# Side-chain substitutions in a minibinder against ribosomal protein bS6

The target is bS6, a protein of the small subunit of the bacterial ribosome. Its binding site consists of a beta-sheet face and neighboring loops.

Target sequence: MPLYEHVMIARQDLSNSQAEGLIEHFGAVLSDNGGKLVDQEYWGVKTMAYKINKNRKGHYAFLRSDAPSSAVQEMERLMRLHDDVMRVLTIKVEEHAEGPSVQMQKRDERDNRRERR

Starting binder, 63 residues: GEAELRRILRRIARMPYAIAVFMLLQVMEGRSRREIRRILRIIRRFRPALSRDRRVRRFAASQ

Structure prediction before any mutation:
């Protein structure tokens, strides 16, 4: 079954609960269409580094899916139609090995002290 | 400014690949060809694979 990574950005004026609800909603869309959301990372509200391009502050989510292309196409279609979803990117990948390892490594107590410097 | 852009591109380069590609495309949107070349030159120093990504190259070429 094909493997995908997804980035979704939702409107900044949503609450964290509402943004997390979007992730659940689109995970259900995948499941209803024969796919599976195998991992998700909700990053919270982030600001683009350069505000001159039309990008806005928003809720960022990183998703990994194991799904047929038809399920991904339907989820993307619904994401692009959703009033609260500003941006979507889907990338087909060979494996899910790349990922949140950098974020997980930050929980090391030594790294916590270094990050404060 | 200049130092802020470099700092942000460094942070993007450390993200998981799909997120890094997405964020880089967002940063490049609406920029002139000269600014995009500068952005890609900087990102190449931090994570060369991003500067070679076909989606990134296609966007840069379309400007």

The binder's second helix lies across target Val7, Ile9, Trp43, Tyr60, Phe62, Leu89 and Ile91, with target Glu5 and Arg87 alongside. Its first helix approaches the target loop running from Met48 to Asn53. All structures and binding effects described here are computed predictions, not measurements. Each mutant is compared with its parent, the best design so far.

## 1. Position 22

Methionine in place of Phe22, in the binder's second helix, is expected to enhance affinity. Both side chains rest against target Val7, Ile9, Arg87 and Leu89, but flexible methionine may fit them more easily than a rigid ring. Binder Val21 now reaches target Leu89 and binder Gln26 hydrogen-bonds to target Tyr60, while binder Ile8 leaves target Ala49. This mutant becomes the parent.

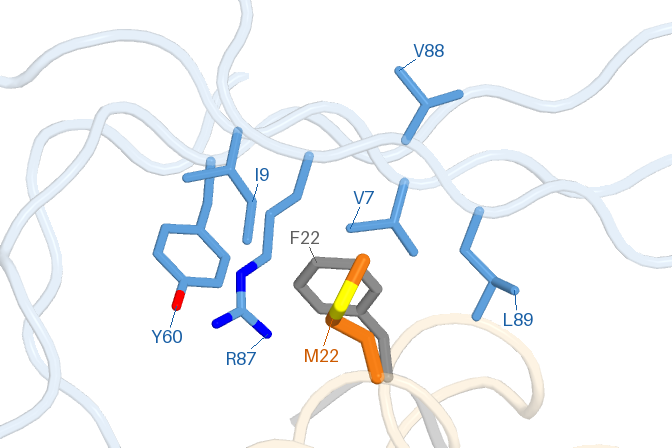
Methionine (orange) in place of Phe22 (gray), with target residues in blue, including Val7, Ile9, Arg87 and Leu89. Throughout, dashed lines are the polar contacts of just the one model drawn; the text follows the consensus of the predictions, so the two can differ.

## 2. Positions 19 and 23

Leucine in place of Ile19 and aspartate in place of Met23, both in the second helix, come out far behind in the prediction. In the parent, Ile19 contacts target Val7, Trp43 and Phe62, and Met23 meets target Met48 and Tyr60. The mutant cannot be placed reliably. Altered branching at 19 or a short, charged side chain at 23 could be responsible.

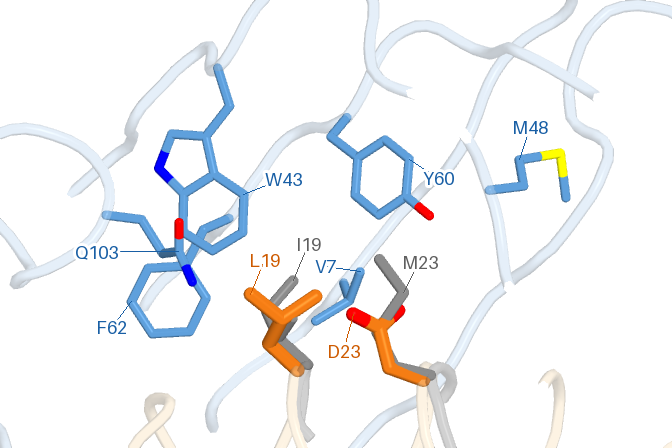
Leucine at 19 and aspartate at 23, with target Trp43, Met48, Tyr60 and Phe62.

## 3. Position 8

With tyrosine in place of Ile8, in the first helix, the design comes out ahead in the prediction. Isoleucine only grazes target Met48, whereas tyrosine hydrogen-bonds to that residue's backbone and lies against target Ala49 and Tyr50. The longer aromatic side chain appears to bridge the gap to this loop, and it is carried forward.

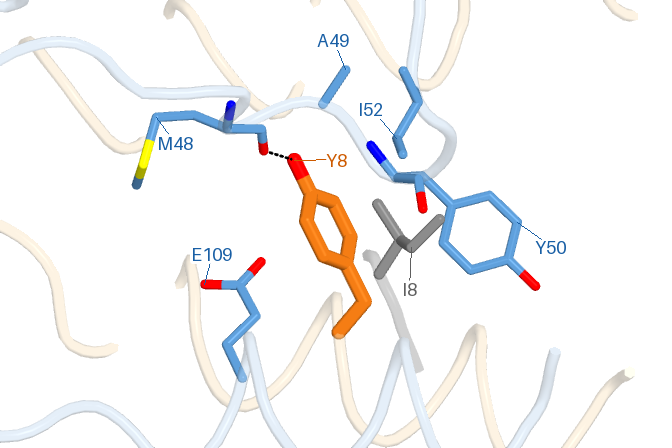
Tyrosine in place of Ile8, with target Met48, Ala49 and Tyr50.

## 4. Position 21

Glutamate in place of Val21, in the second helix, is expected to reduce affinity sharply. Valine covers target Leu89 and Ile91, and the mutant has no dependable bound arrangement. Burying a carboxylate against these hydrocarbon side chains is probably costly.

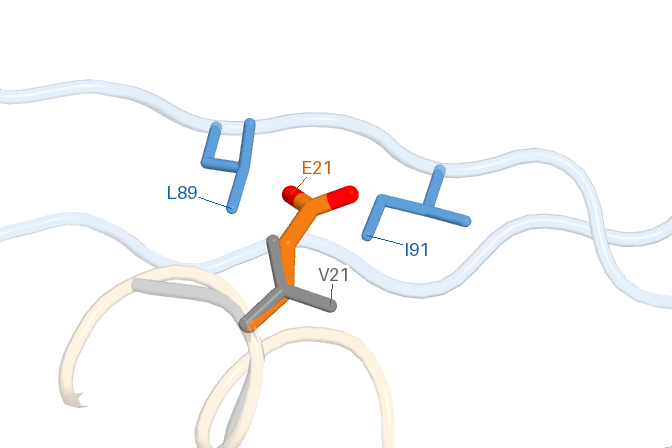
Glutamate in place of Val21, overlaid on the parent's pose, with target Leu89 and Ile91.

## 5. Positions 5 and 18

Lysine in place of Leu5 (first helix) with methionine in place of Ala18 (second helix) falls far behind in the prediction. The parent's Leu5 touches target Tyr50, and its Ala18 sits against target Glu5 and Ile91; they make backbone hydrogen bonds to Tyr50 and Glu5, respectively. The mutant's placement is uncertain, and the new charge cannot be separated from the added bulk.

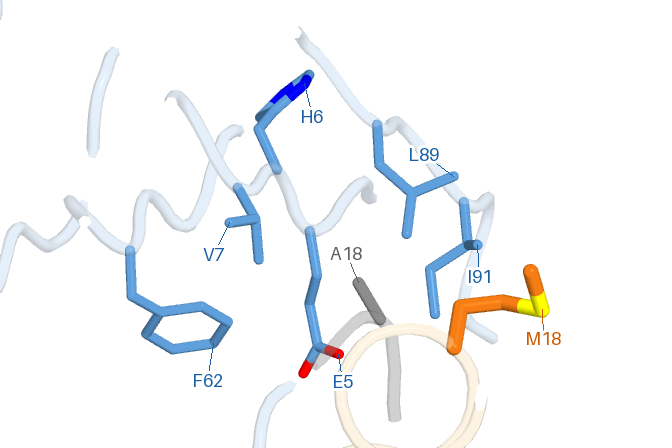
Methionine in place of Ala18, with target Glu5, Val7 and Ile91.

## 6. Position 18

Arginine in place of Ala18 is expected to reduce affinity greatly. No trustworthy complex emerges, and here a single substitution is responsible. Alanine lies close enough to target Glu5 for a backbone hydrogen bond, which suggests little room for a long, charged side chain, even beside an acidic partner.

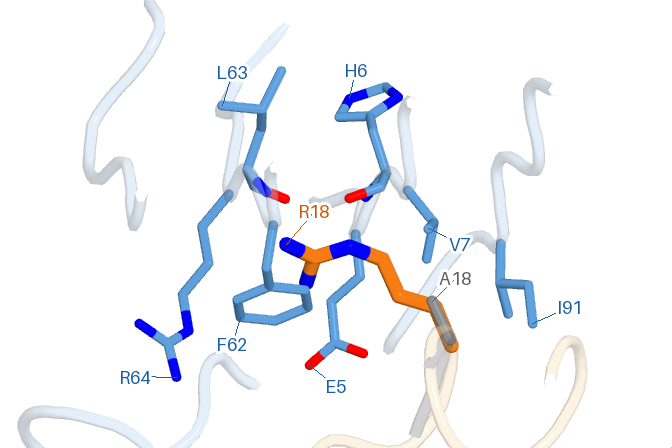
Arginine in place of Ala18, overlaid on the parent's pose, with target Glu5, Phe62 and Ile91.

## 7. Position 11

Tyrosine in place of Arg11, in the first helix, leaves predicted affinity about the same. Arginine merely brushes target Asp108 and Glu109, while tyrosine hydrogen-bonds to target Gln103. Binder Arg14 and Met15 gain contact with target Val102, but binder Val27 loses target Tyr50. These changes may offset one another, and Arg11 stays.

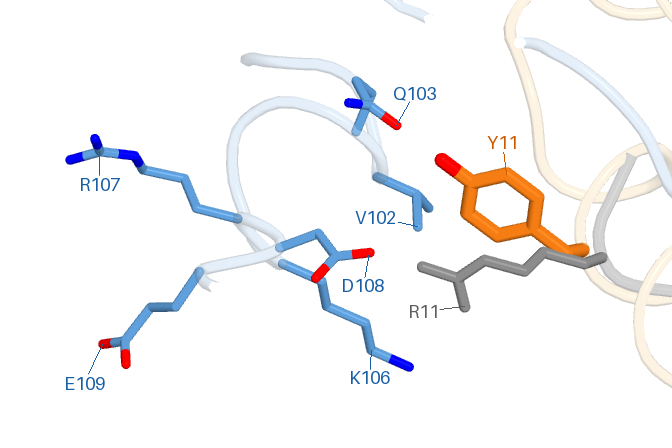
Tyrosine in place of Arg11, with target Val102, Gln103, Asp108 and Glu109.

## 8. Positions 8 and 21

Isoleucine in place of Tyr8, together with leucine in place of Val21, comes out behind in the prediction. Position 8 keeps only target Tyr50, and position 21 only target Leu89. The binder shifts: its Arg31 reaches target Ile52, its Ala18 loses the hydrogen bond to target Glu5, and its Arg55 leaves target Ile91. Either substitution could contribute.

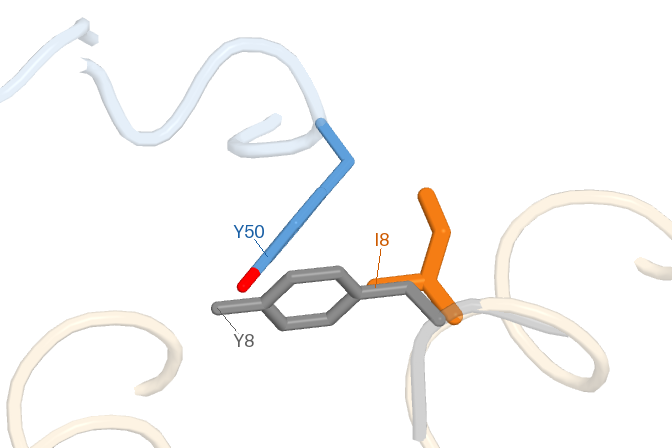
Isoleucine in place of Tyr8, with target Tyr50 and the parent overlaid on the new pose.

## 9. Positions 8 and 29

Leucine in place of Tyr8 and glutamine in place of the loop residue Glu29 are expected to reduce affinity severely. They remove the tyrosine that engages target Met48, Ala49 and Tyr50, and the charge that pairs with target Arg56. Both losses may matter, but the mutant yields no reliable structure to inspect.

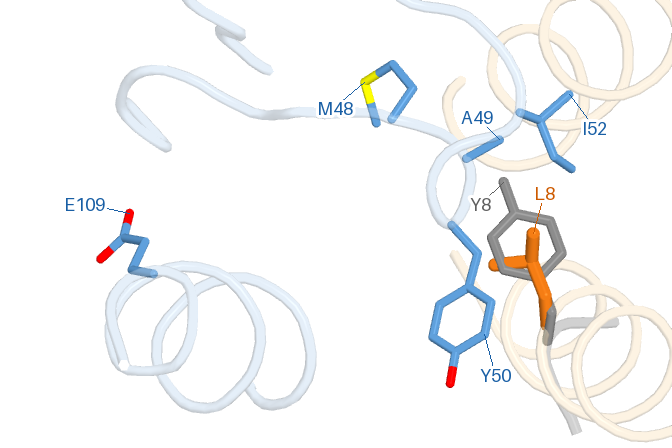
Leucine in place of Tyr8, with target Met48, Ala49 and Tyr50.

## 10. Positions 18 and 27

A mutant with tyrosine in place of Ala18 and methionine in place of Val27, both in the second helix, comes out far behind in the prediction. Its binding geometry is unresolved. Crowding against target Glu5 and Ile91 would fit the other results at position 18, although disturbing the contact between binder Val27 and target Tyr50 may also matter.

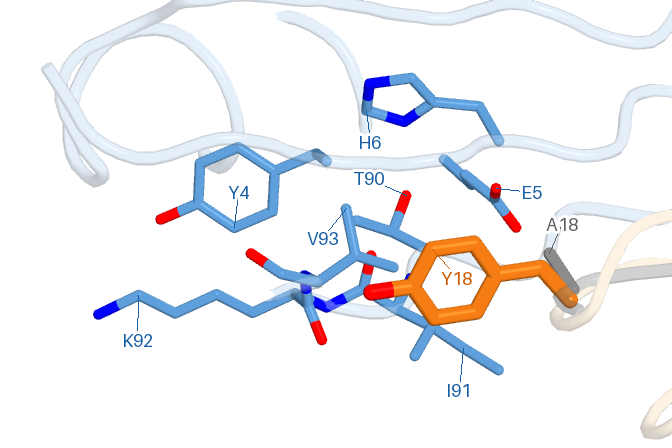
Tyrosine in place of Ala18, overlaid on the parent's pose, with target Glu5, His6 and Ile91.

## 11. Positions 23 and 26

Glutamate in place of Met23 and leucine in place of Gln26, both in the second helix, are expected to enhance affinity. Glu23 gives up methionine's contact with target Met48 but stays against target Tyr60 and hydrogen-bonds to it. Leu26 trades glutamine's hydrogen bond to target Arg56 for packing against target Met48 and Arg87.

Leucine seems to take over the nonpolar role, while glutamate may reach a partner that the shorter aspartate could not. Neither is tested alone, and both pass into the new parent.

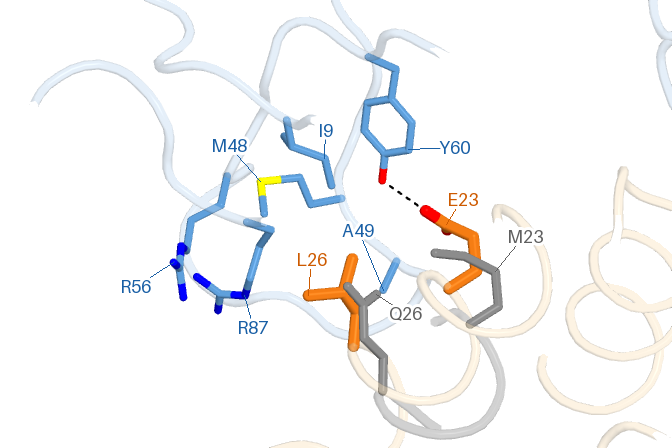
Glutamate at 23 and leucine at 26, with target Met48, Arg56, Tyr60 and Arg87.

## 12. Positions 1 and 16

Valine in place of the N-terminal Gly1 and methionine in place of Pro16 put the design far behind in the prediction. Gly1 hardly meets target Tyr50, whereas Pro16, in the loop before the second helix, contacts target Phe62 and Ser101. The mutant finds no convincing placement. Losing proline's rigidity is a plausible but unisolated cause.

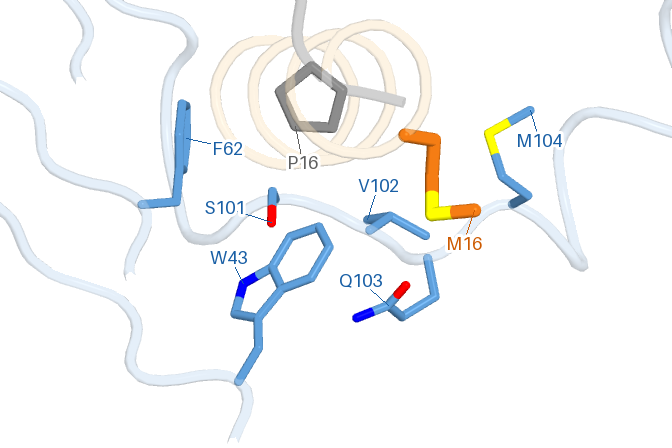
Methionine in place of Pro16, overlaid on the parent's pose, with target Trp43, Phe62 and Ser101.

## 13. Position 55

Histidine in place of Arg55, in the fifth helix, comes out roughly level in the prediction. Arginine leans on target Ile91; histidine instead touches target Leu89 and hydrogen-bonds to the backbone of target Thr90. The exchange appears even, and the parent is retained.

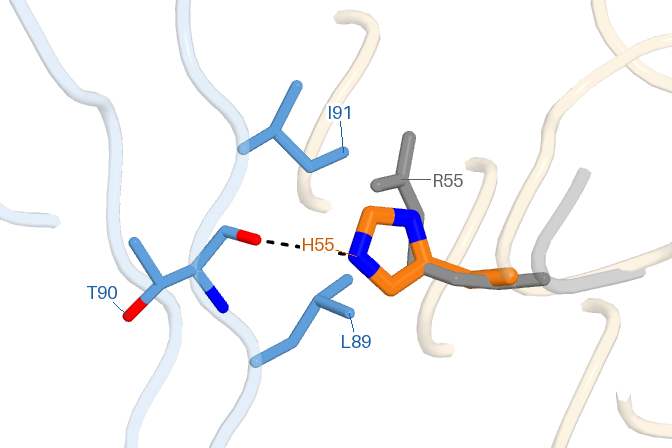
Histidine in place of Arg55, with target Leu89, Thr90 and Ile91.

## 14. Position 8

On its own, isoleucine in place of Tyr8 is expected to reduce affinity. Contacts with target Ala49 and Tyr50 give way to one with target Ile52, and a new hydrogen bond from binder Glu23 to the target Ala49 backbone does not compensate. Tyr8 shows no hydrogen bond in this parent, so its advantage probably lies in ring packing.

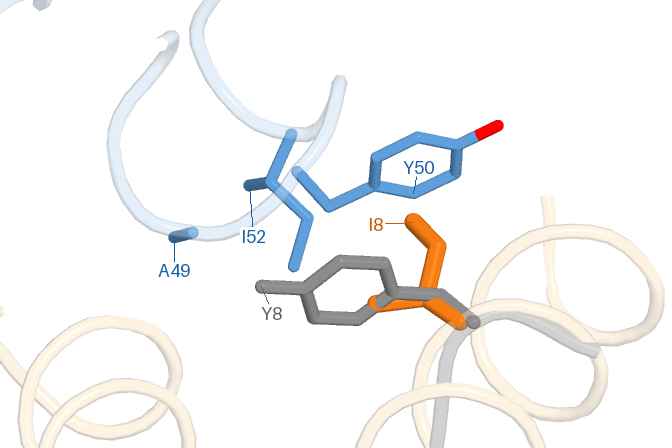
Isoleucine in place of Tyr8, with target Ala49, Tyr50 and Ile52 and the parent overlaid on the new pose.

## 15. Position 19

Valine in place of Ile19 comes out ahead in the prediction. It keeps target Val7, Trp43 and Phe62 and adds target Tyr60. Binder Met15 and Pro16 now meet target Trp43, and binder Tyr17 gains a backbone hydrogen bond to target Glu5. Removing one carbon while preserving beta branching may let the helix settle closer. Valine is kept.

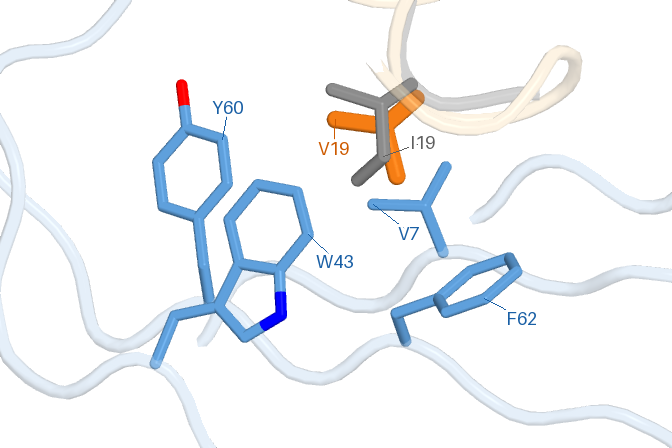
Valine in place of Ile19, with target Val7, Trp43, Tyr60 and Phe62.

## 16. Positions 26 and 29

With isoleucine in place of Leu26 and alanine in place of Glu29, expected affinity is essentially unchanged. Position 26 keeps target Met48 but loses target Arg87, and Glu29's salt bridge to that arginine disappears. Binder Leu5 gains target Ile52, while binder Met15 and Met22 lose target Trp43 and Ile9, respectively. The contacts do not explain why these losses cost so little. The parent stands.

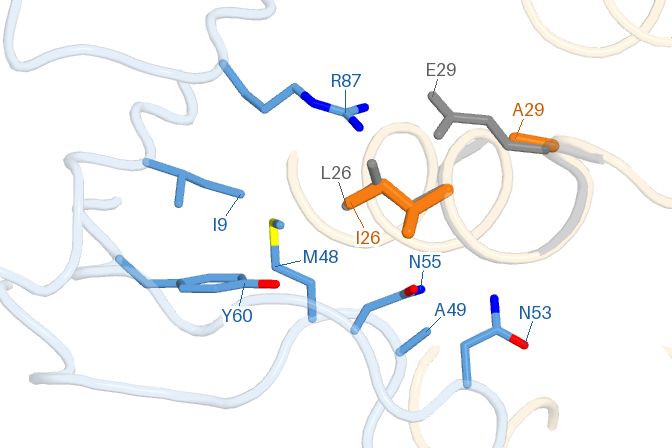
Isoleucine at 26 and alanine at 29, with target Ile9, Met48 and Arg87.

## The resulting design and the target's preferences

The best design is mutant 15, which carries Tyr8, Val19, Met22, Glu23 and Leu26. It comes out far ahead of the starting binder in the prediction, with a confidently modelled interface.

Final sequence: GEAELRRYLRRIARMPYAVAVMELLLVMEGRSRREIRRILRIIRRFRPALSRDRRVRRFAASQ

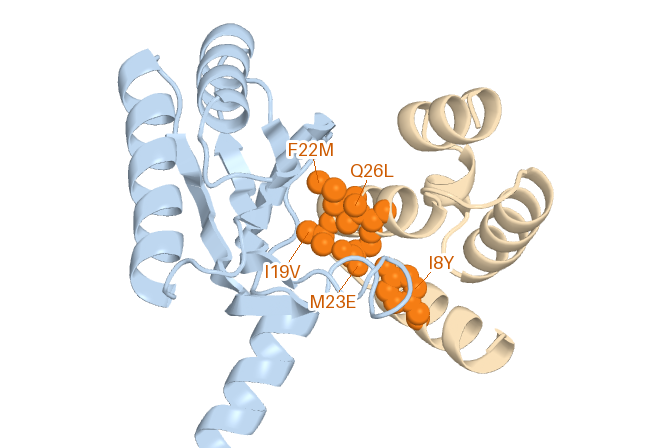
The final complex, with the target pale blue, the binder pale orange and side chains that differ from the start as orange spheres.

The predictions favor a second helix that fits closely against the target's sheet. It presents small alanine at 18 beside target Glu5, compact valines at 19 and 21 on the nonpolar surface, and flexible methionine at 22 over target Val7, Ile9 and Leu89. Glutamate at 23 and leucine at 26 are favored as a pair, offering a hydrogen bond to target Tyr60 and cover for target Met48. From the first helix, tyrosine at 8 suits the target's Ala49 and Tyr50 better than isoleucine does.

The predictions disfavor glutamate at 21 and bulk at 18, most clearly arginine. Replacing Pro16, or introducing leucine at 19 or aspartate at 23, also looks risky, though that evidence comes only from double substitutions. Positions 11 and 55 tolerate the changes tried, and the salt bridge from binder Glu29 appears dispensable in at least one context. Overall, close fit at the center of the site seems to count for more than added polar contacts at its rim.